Student: A tyrosine on a loop of D-ribose pyranase, our target, meets both helices of this minibinder. What surrounds it?

The target sequence is MKRGVLLNAPLSALVARMGHTDEITVCDAGLPIPAGPERIDLALMAGTPSLETVLTALLTDLVVEKVIMASEIKQISPAAHQALVDQLEAHAAAQGKPITIEYCLHEAFKARSHQSKAIVRSGEVTPYANLILCAGVAF

The starting binder is HHSNLSPAELRDLIRQMDEIADRMFELEEEYERQGRLEDAGRIYALRARVYVKAQQLQQQQQQ

Folding the sequences together gives this model.
């Protein structure tokens, strides 16, 4: 598979500078984005790019050890939640290392996102469809 | 309804949309505090669409 899937210059630069323990938030169009983290705004129109599409592009070149999601996604957007879990499980298999999925309340999620190196905004309009990717190491 | 907005009217519409989205966010957070997650989720979905539409109008204005 071609490693050059990611053509977006800010995203490519972000991935290249990620170190172990660095975090990236990948968010829907509605998540408030604070000052501090680099804002990478990919939203083109409602629904585009989807969260899944942005995640696919980022995960091509990133080893992930942990993901954080707001627990509210499970009740409010259960189909989106399952799709994200399925996508993360596929990535864990592809990278050859497990990914731990943690949940916290959306309020705590928003606070945690301030610590991200960057926040990547999709056009996703499904409520609570956000995640924080915690970078791992290949060993 | 078709209306042609002047550049000034378009800028004002965008500002009003952002203000409305901010009010929706305050209500969304209040519903979350009350445990009314279904109400919060509905507002969240609508607010996300308002932000995207305002952003699209802003980009059109810059062309």

Tutor: That is the target's Tyr128. Binder Glu32, on helix 1, hydrogen-bonds to it. Binder Tyr44, on helix 2, lies against it and hydrogen-bonds to target Asp28 and Asn130. Helix 2 continues past target Val125 toward Asp41 and Met45. All these structures and all verdicts on binding come from computation, not measurement.

Student: What does the first step, E29K+E32W+V52Y, do?

Tutor: It brings a large predicted loss, so the starting design stays. Binder Glu29 had a salt bridge to target Lys110, Glu32 bonded to target Tyr128, and Val52 rested on target Met45 and Ala46. The variant cannot be placed reliably. A lysine facing Lys110 may be repelled, but the bulky rings could also be responsible.

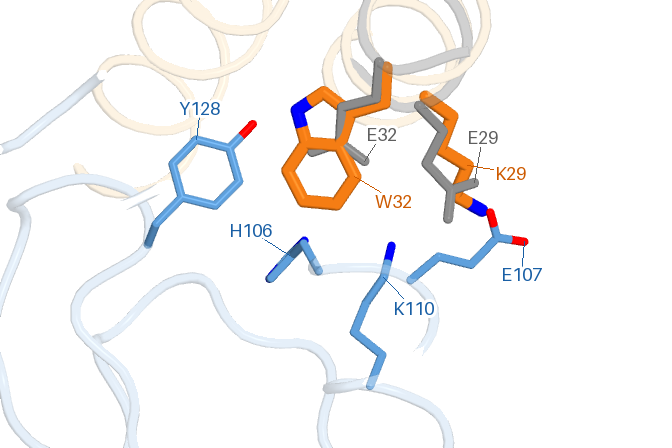
E32W and E29K, overlaid on the earlier pose near target Lys110 and Tyr128, with old side chains gray, new ones orange and target residues blue. Throughout, dashed lines are the polar contacts of just the one model drawn; the text counts only contacts that most of the models share.

Student: And R49H+Y51N+Q55H?

Tutor: Predicted affinity rises, making this the best design so far. On helix 2, Tyr51 only grazed the target, whereas Asn51 hydrogen-bonds to the backbone of target Ala29. His55 keeps the glutamine's bond to target Asp41, trades the one to Arg121 for the Ala43 backbone, and rests against Asp41 and Ala43. His49 touches target Val125 as arginine did, and binder Gln56 gains a bond to the backbone of target Leu44. Compact polar groups plausibly suit this exposed backbone, though no single mutation can be credited.

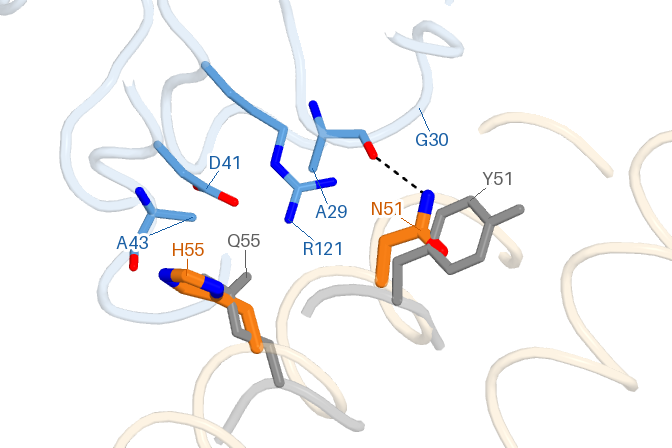
Q55H and Y51N with target Ala29, Gly30, Asp41, Ala43 and Arg121.

Student: From there, what about R47H+H49V+Q56F?

Tutor: It ranks far worse. Binder Arg47 and Gln56 bonded to the target backbone at Gly30 and Leu44, and His49 met target Val125. No trustworthy pose emerges, but histidine lacks arginine's reach and a phenylalanine side chain cannot replace glutamine's hydrogen bond, so those links may be lost.

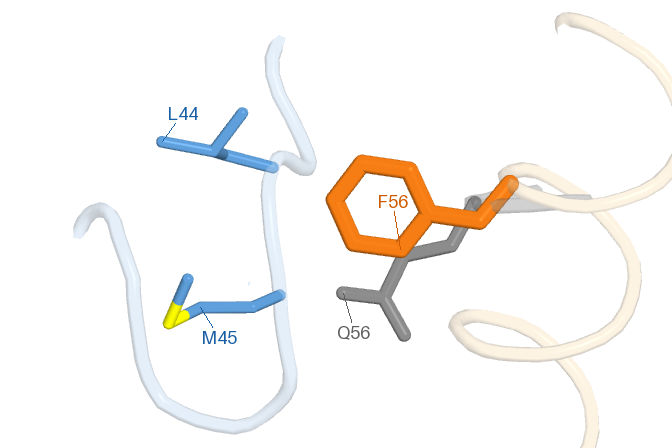
Q56F beside target Leu44 and Met45.

Student: How does G41F+Y44W+N51S+H55L fare?

Tutor: Predicted affinity falls sharply. Binder Tyr44, Asn51 and His55 all supplied hydrogen bonds, while Gly41 just brushed target Ile76, Pro127 and Tyr128. The new contacts are uncertain. Larger rings could crowd that loop, and leucine cannot hydrogen-bond to target Asp41.

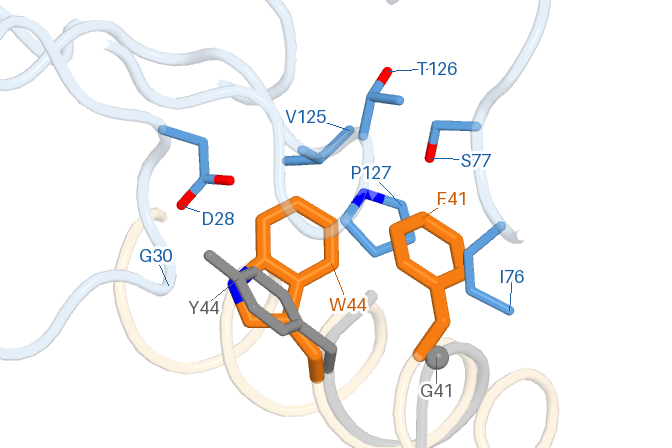
Y44W and G41F, overlaid on the earlier pose near target Asp28, Gly30, Ile76 and Pro127.

Student: What comes of E29Q+R47N+A48W?

Tutor: A large predicted loss, with no dependable placement. Binder Ala48 fitted against target Ala29 and Val125, where tryptophan probably lacks room. The other mutations remove the charge paired with target Lys110 and shorten the side chain that reached target Gly30.

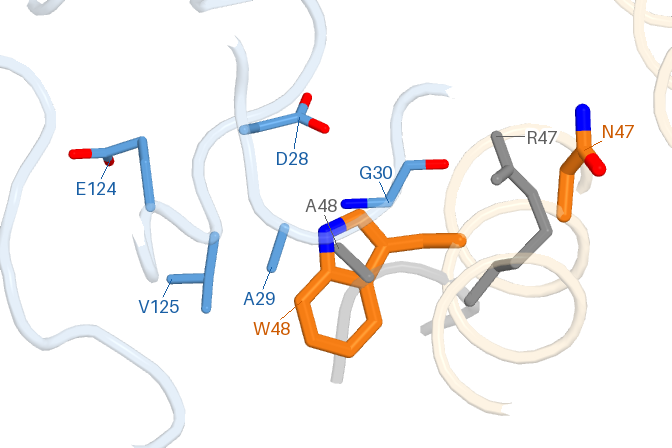
A48W and R47N with target Ala29, Gly30 and Val125.

Student: And E29Q+E32F+L37F+H49N?

Tutor: This ranks much worse, and the binder sits differently. Its Phe32 lies on target Glu72, Gln75 and Ile76, the patch Leu37 had covered, instead of bonding to Tyr128. Phe37 keeps part of that patch, Gln29 has no salt bridge, and Asn49 leaves target Val125. The added aromatic contact apparently does not make up for what is lost.

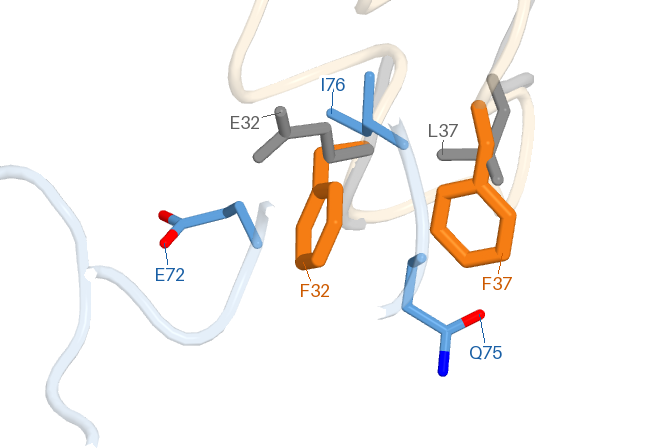
E32F and L37F near target Glu72, Gln75 and Ile76, with the old binder overlaid on the new pose.

Student: What happens with E32D+A40D+Q56M?

Tutor: Predicted affinity drops steeply, and the pose is unresolved. Binder Glu32 bonded to target Tyr128, which Ala40 only skimmed. Shortening one and charging the other may disturb that spot, while methionine gives up the amide that bonded to target Leu44.

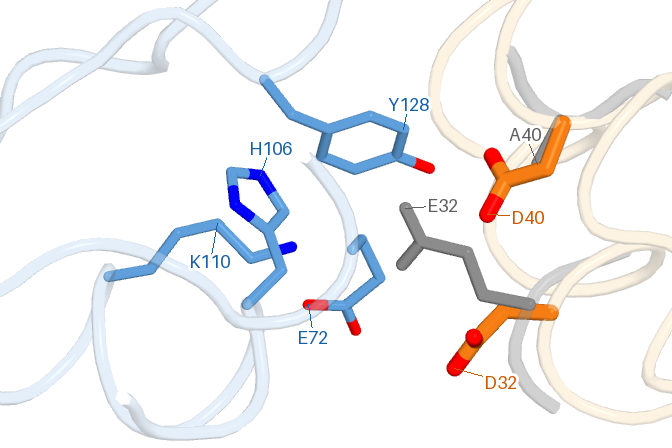
E32D and A40D, overlaid on the earlier pose near target Glu72, His106, Lys110 and Tyr128.

Student: How about M24L+H49A+H55Q?

Tutor: It ranks far worse, without a reliable model of the complex. Binder Met24 had no lasting contact, but His49 touched target Val125 and His55 engaged target Asp41 and Ala43. The histidines are the likelier cause, although glutamine at 55 did bond to Asp41 in the starting design.

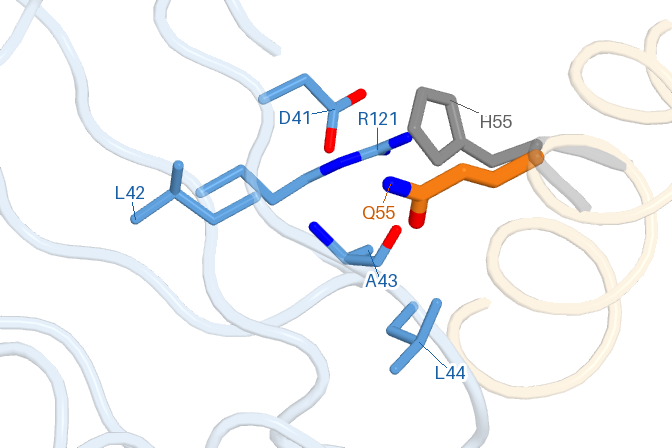
H55Q, overlaid on the earlier pose near target Asp41, Ala43 and Arg121.

Student: What does F25M+E29I+Y44L+Q56L give?

Tutor: A large predicted loss and a shifted pose. Binder Met25 leaves target Pro32, Ile29 leaves target Lys110, and both settle on target Pro127 and Tyr128, where Tyr44 used to lie. The binder's new Leu44 meets target Val125, and Leu56 has no stable partner. Hydrogen bonds are directional, so removing them may let the helices slip.

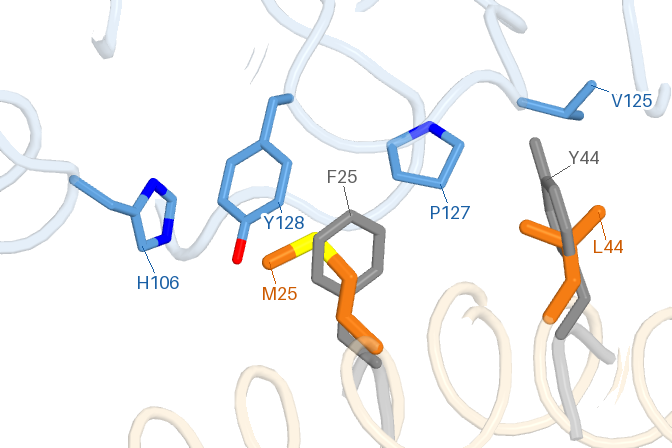
Y44L and F25M near target His106, Val125, Pro127 and Tyr128, with the old binder overlaid on the new pose.

Student: And A21D+F25L+A45R+L46E?

Tutor: That is a predicted gain, and it becomes the best design so far. Binder Leu25 rests on target Pro32 as phenylalanine did, and Arg45 on target Pro127 as alanine did. Positions 21 and 46 make no regular contact before or after. Binder Arg47 stops lying against target Gly30 but keeps its hydrogen bond. These contacts do not explain the gain.

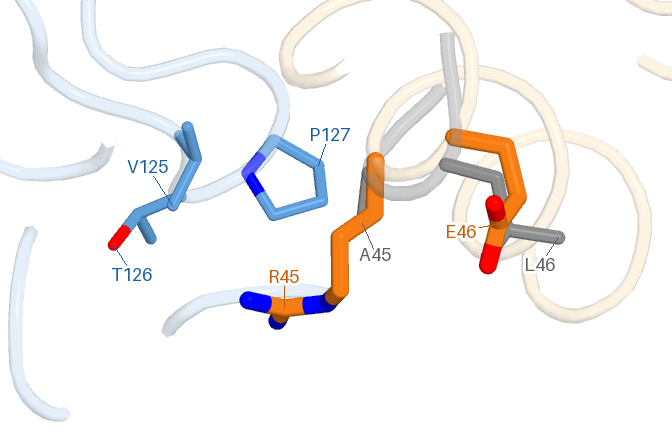
A45R and L46E with target Val125, Thr126 and Pro127.

Student: On that design, what does H2S+H49E+N51Y+H55Q do?

Tutor: Predicted affinity falls a long way. Binder Tyr51 bonds to target Asp41 and touches Arg121, replacing asparagine's bond to Ala29. Gln55 still bonds to Asp41 but lacks histidine's packing, and Gln56 loses target Leu44. Glu49 stays on target Val125, and position 2 stays out of contact. The lost backbone bonds may outweigh the new contacts.

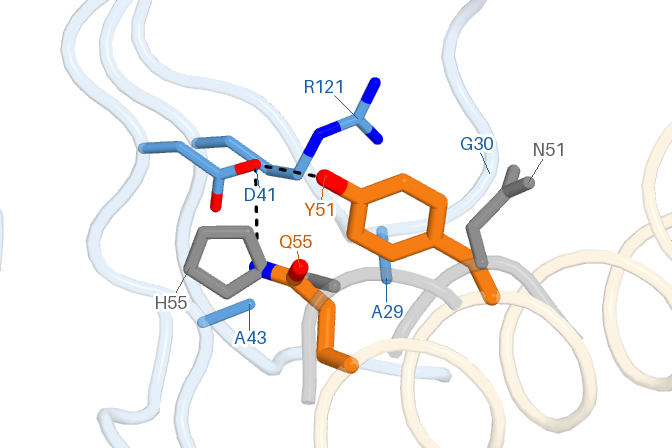
N51Y and H55Q with target Ala29, Asp41, Ala43 and Arg121.

Student: What about E32D+H49R+N51Y+H55Q?

Tutor: It too ranks far worse. Binder Tyr51 lies on target Ala29, Gly30 and Arg121 without asparagine's hydrogen bond, and Arg49 and Gln55 disengage. Asp32 still bonds to target Tyr128 but sits near the like-charged Glu107. Binder Leu37 loses target Gln75, and Gln56 again loses Leu44. Both steps suggest that Asn51 and His55 matter, though neither isolates them.

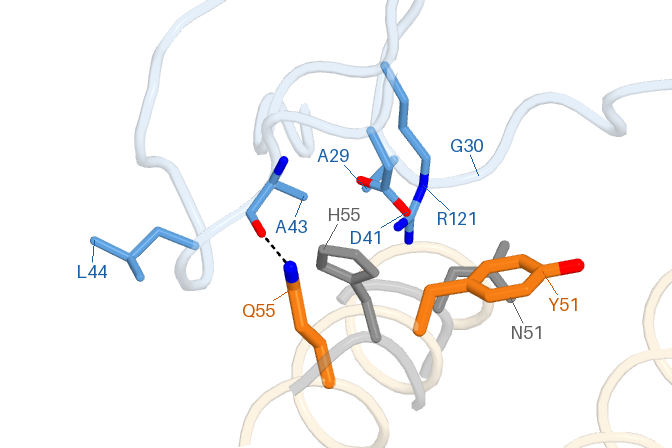
N51Y and H55Q with target Ala29, Gly30, Asp41, Leu44 and Arg121.

Student: How does E38Y+R47Y+A48M+V52A turn out?

Tutor: The predicted loss is large, and no convincing pose appears. Binder Glu38 hardly reached the target, so I suspect the others. Tyr47 may miss arginine's bond to target Gly30, Met48 may overfill the space by target Ala29 and Val125, and Ala52 offers target Met45 and Ala46 less surface.

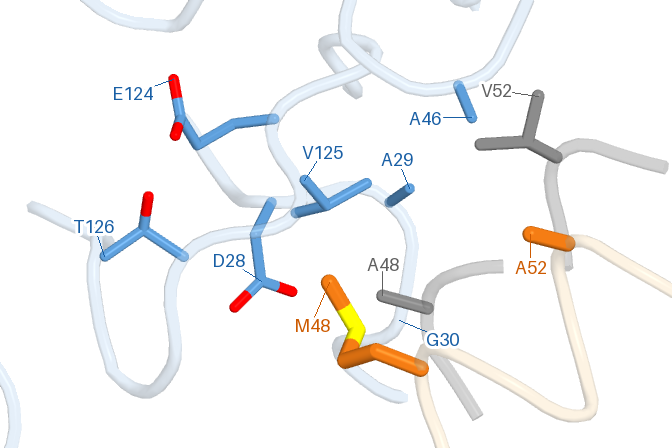
A48M and V52A with target Ala29, Ala46 and Val125.

Student: And L13A+I20E+Q59I?

Tutor: Predicted affinity is about unchanged, and the mutations are not kept. None of these binder positions holds a contact with the target before or after, which fits the result.

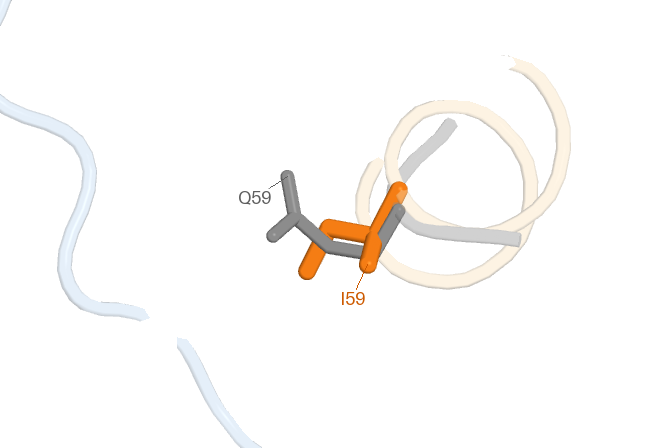
Q59I, with no target residue near enough to draw.

Student: What follows from A48W+H49M+H55L?

Tutor: It ranks much worse, and its placement is uncertain. Binder Ala48 and His49 both met target Val125, and His55 bonded to target Asp41. Crowding at 48 and a lost polar partner for Asp41 are both plausible.

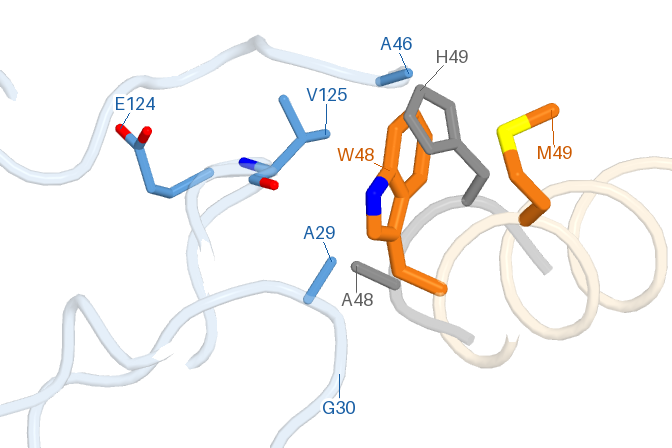
A48W and H49M with target Ala29, Glu124 and Val125.

Student: And E9Q+I20E+Q58E?

Tutor: It ranks about level, so the best design so far stands. Neither the old nor the new side chains engage the target consistently, which probably explains why the extra negative charge matters little.

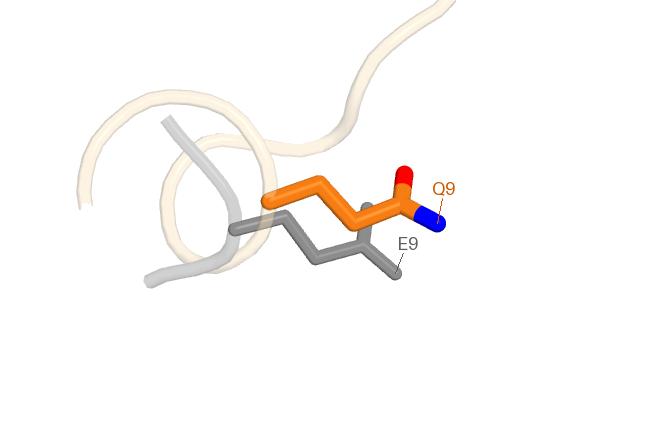
E9Q, with no target residue within drawing range.

Student: Which design is best overall?

Tutor: The one combining R49H+Y51N+Q55H with A21D+F25L+A45R+L46E. It ranks far better than the start, and its interface is confidently predicted.

Its sequence is HHSNLSPAELRDLIRQMDEIDDRMLELEEEYERQGRLEDAGRIYRERAHVNVKAHQLQQQQQQ

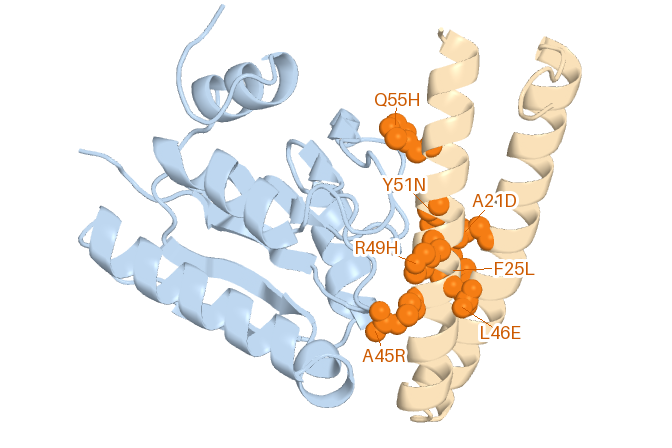
The whole final complex, target pale blue and binder pale orange, with side chains that differ from the start as orange spheres.

Student: So what does this target want from a binder?

Tutor: The predictions favor a helix 2 rich in hydrogen bonds: Tyr44 for target Asp28 and Asn130, His55 for target Asp41, and Arg47, Asn51 and Gln56 for the target backbone at Gly30, Ala29 and Leu44. Between them, they favor a small Ala48 and a compact, nonpolar Val52, with Arg45 and His49 against target Pro127 and Val125. Binder Leu25 and Leu37 cover target Pro32 and the Ile76 patch, while Glu29 and Glu32 pair with target Lys110 and Tyr128.

The mutations come in groups, so each preference is an inference. Still, the predictions argue against bulk at 48, against replacing Tyr44, Asn51 or His55, and against trading the interface's polar side chains for greasy ones.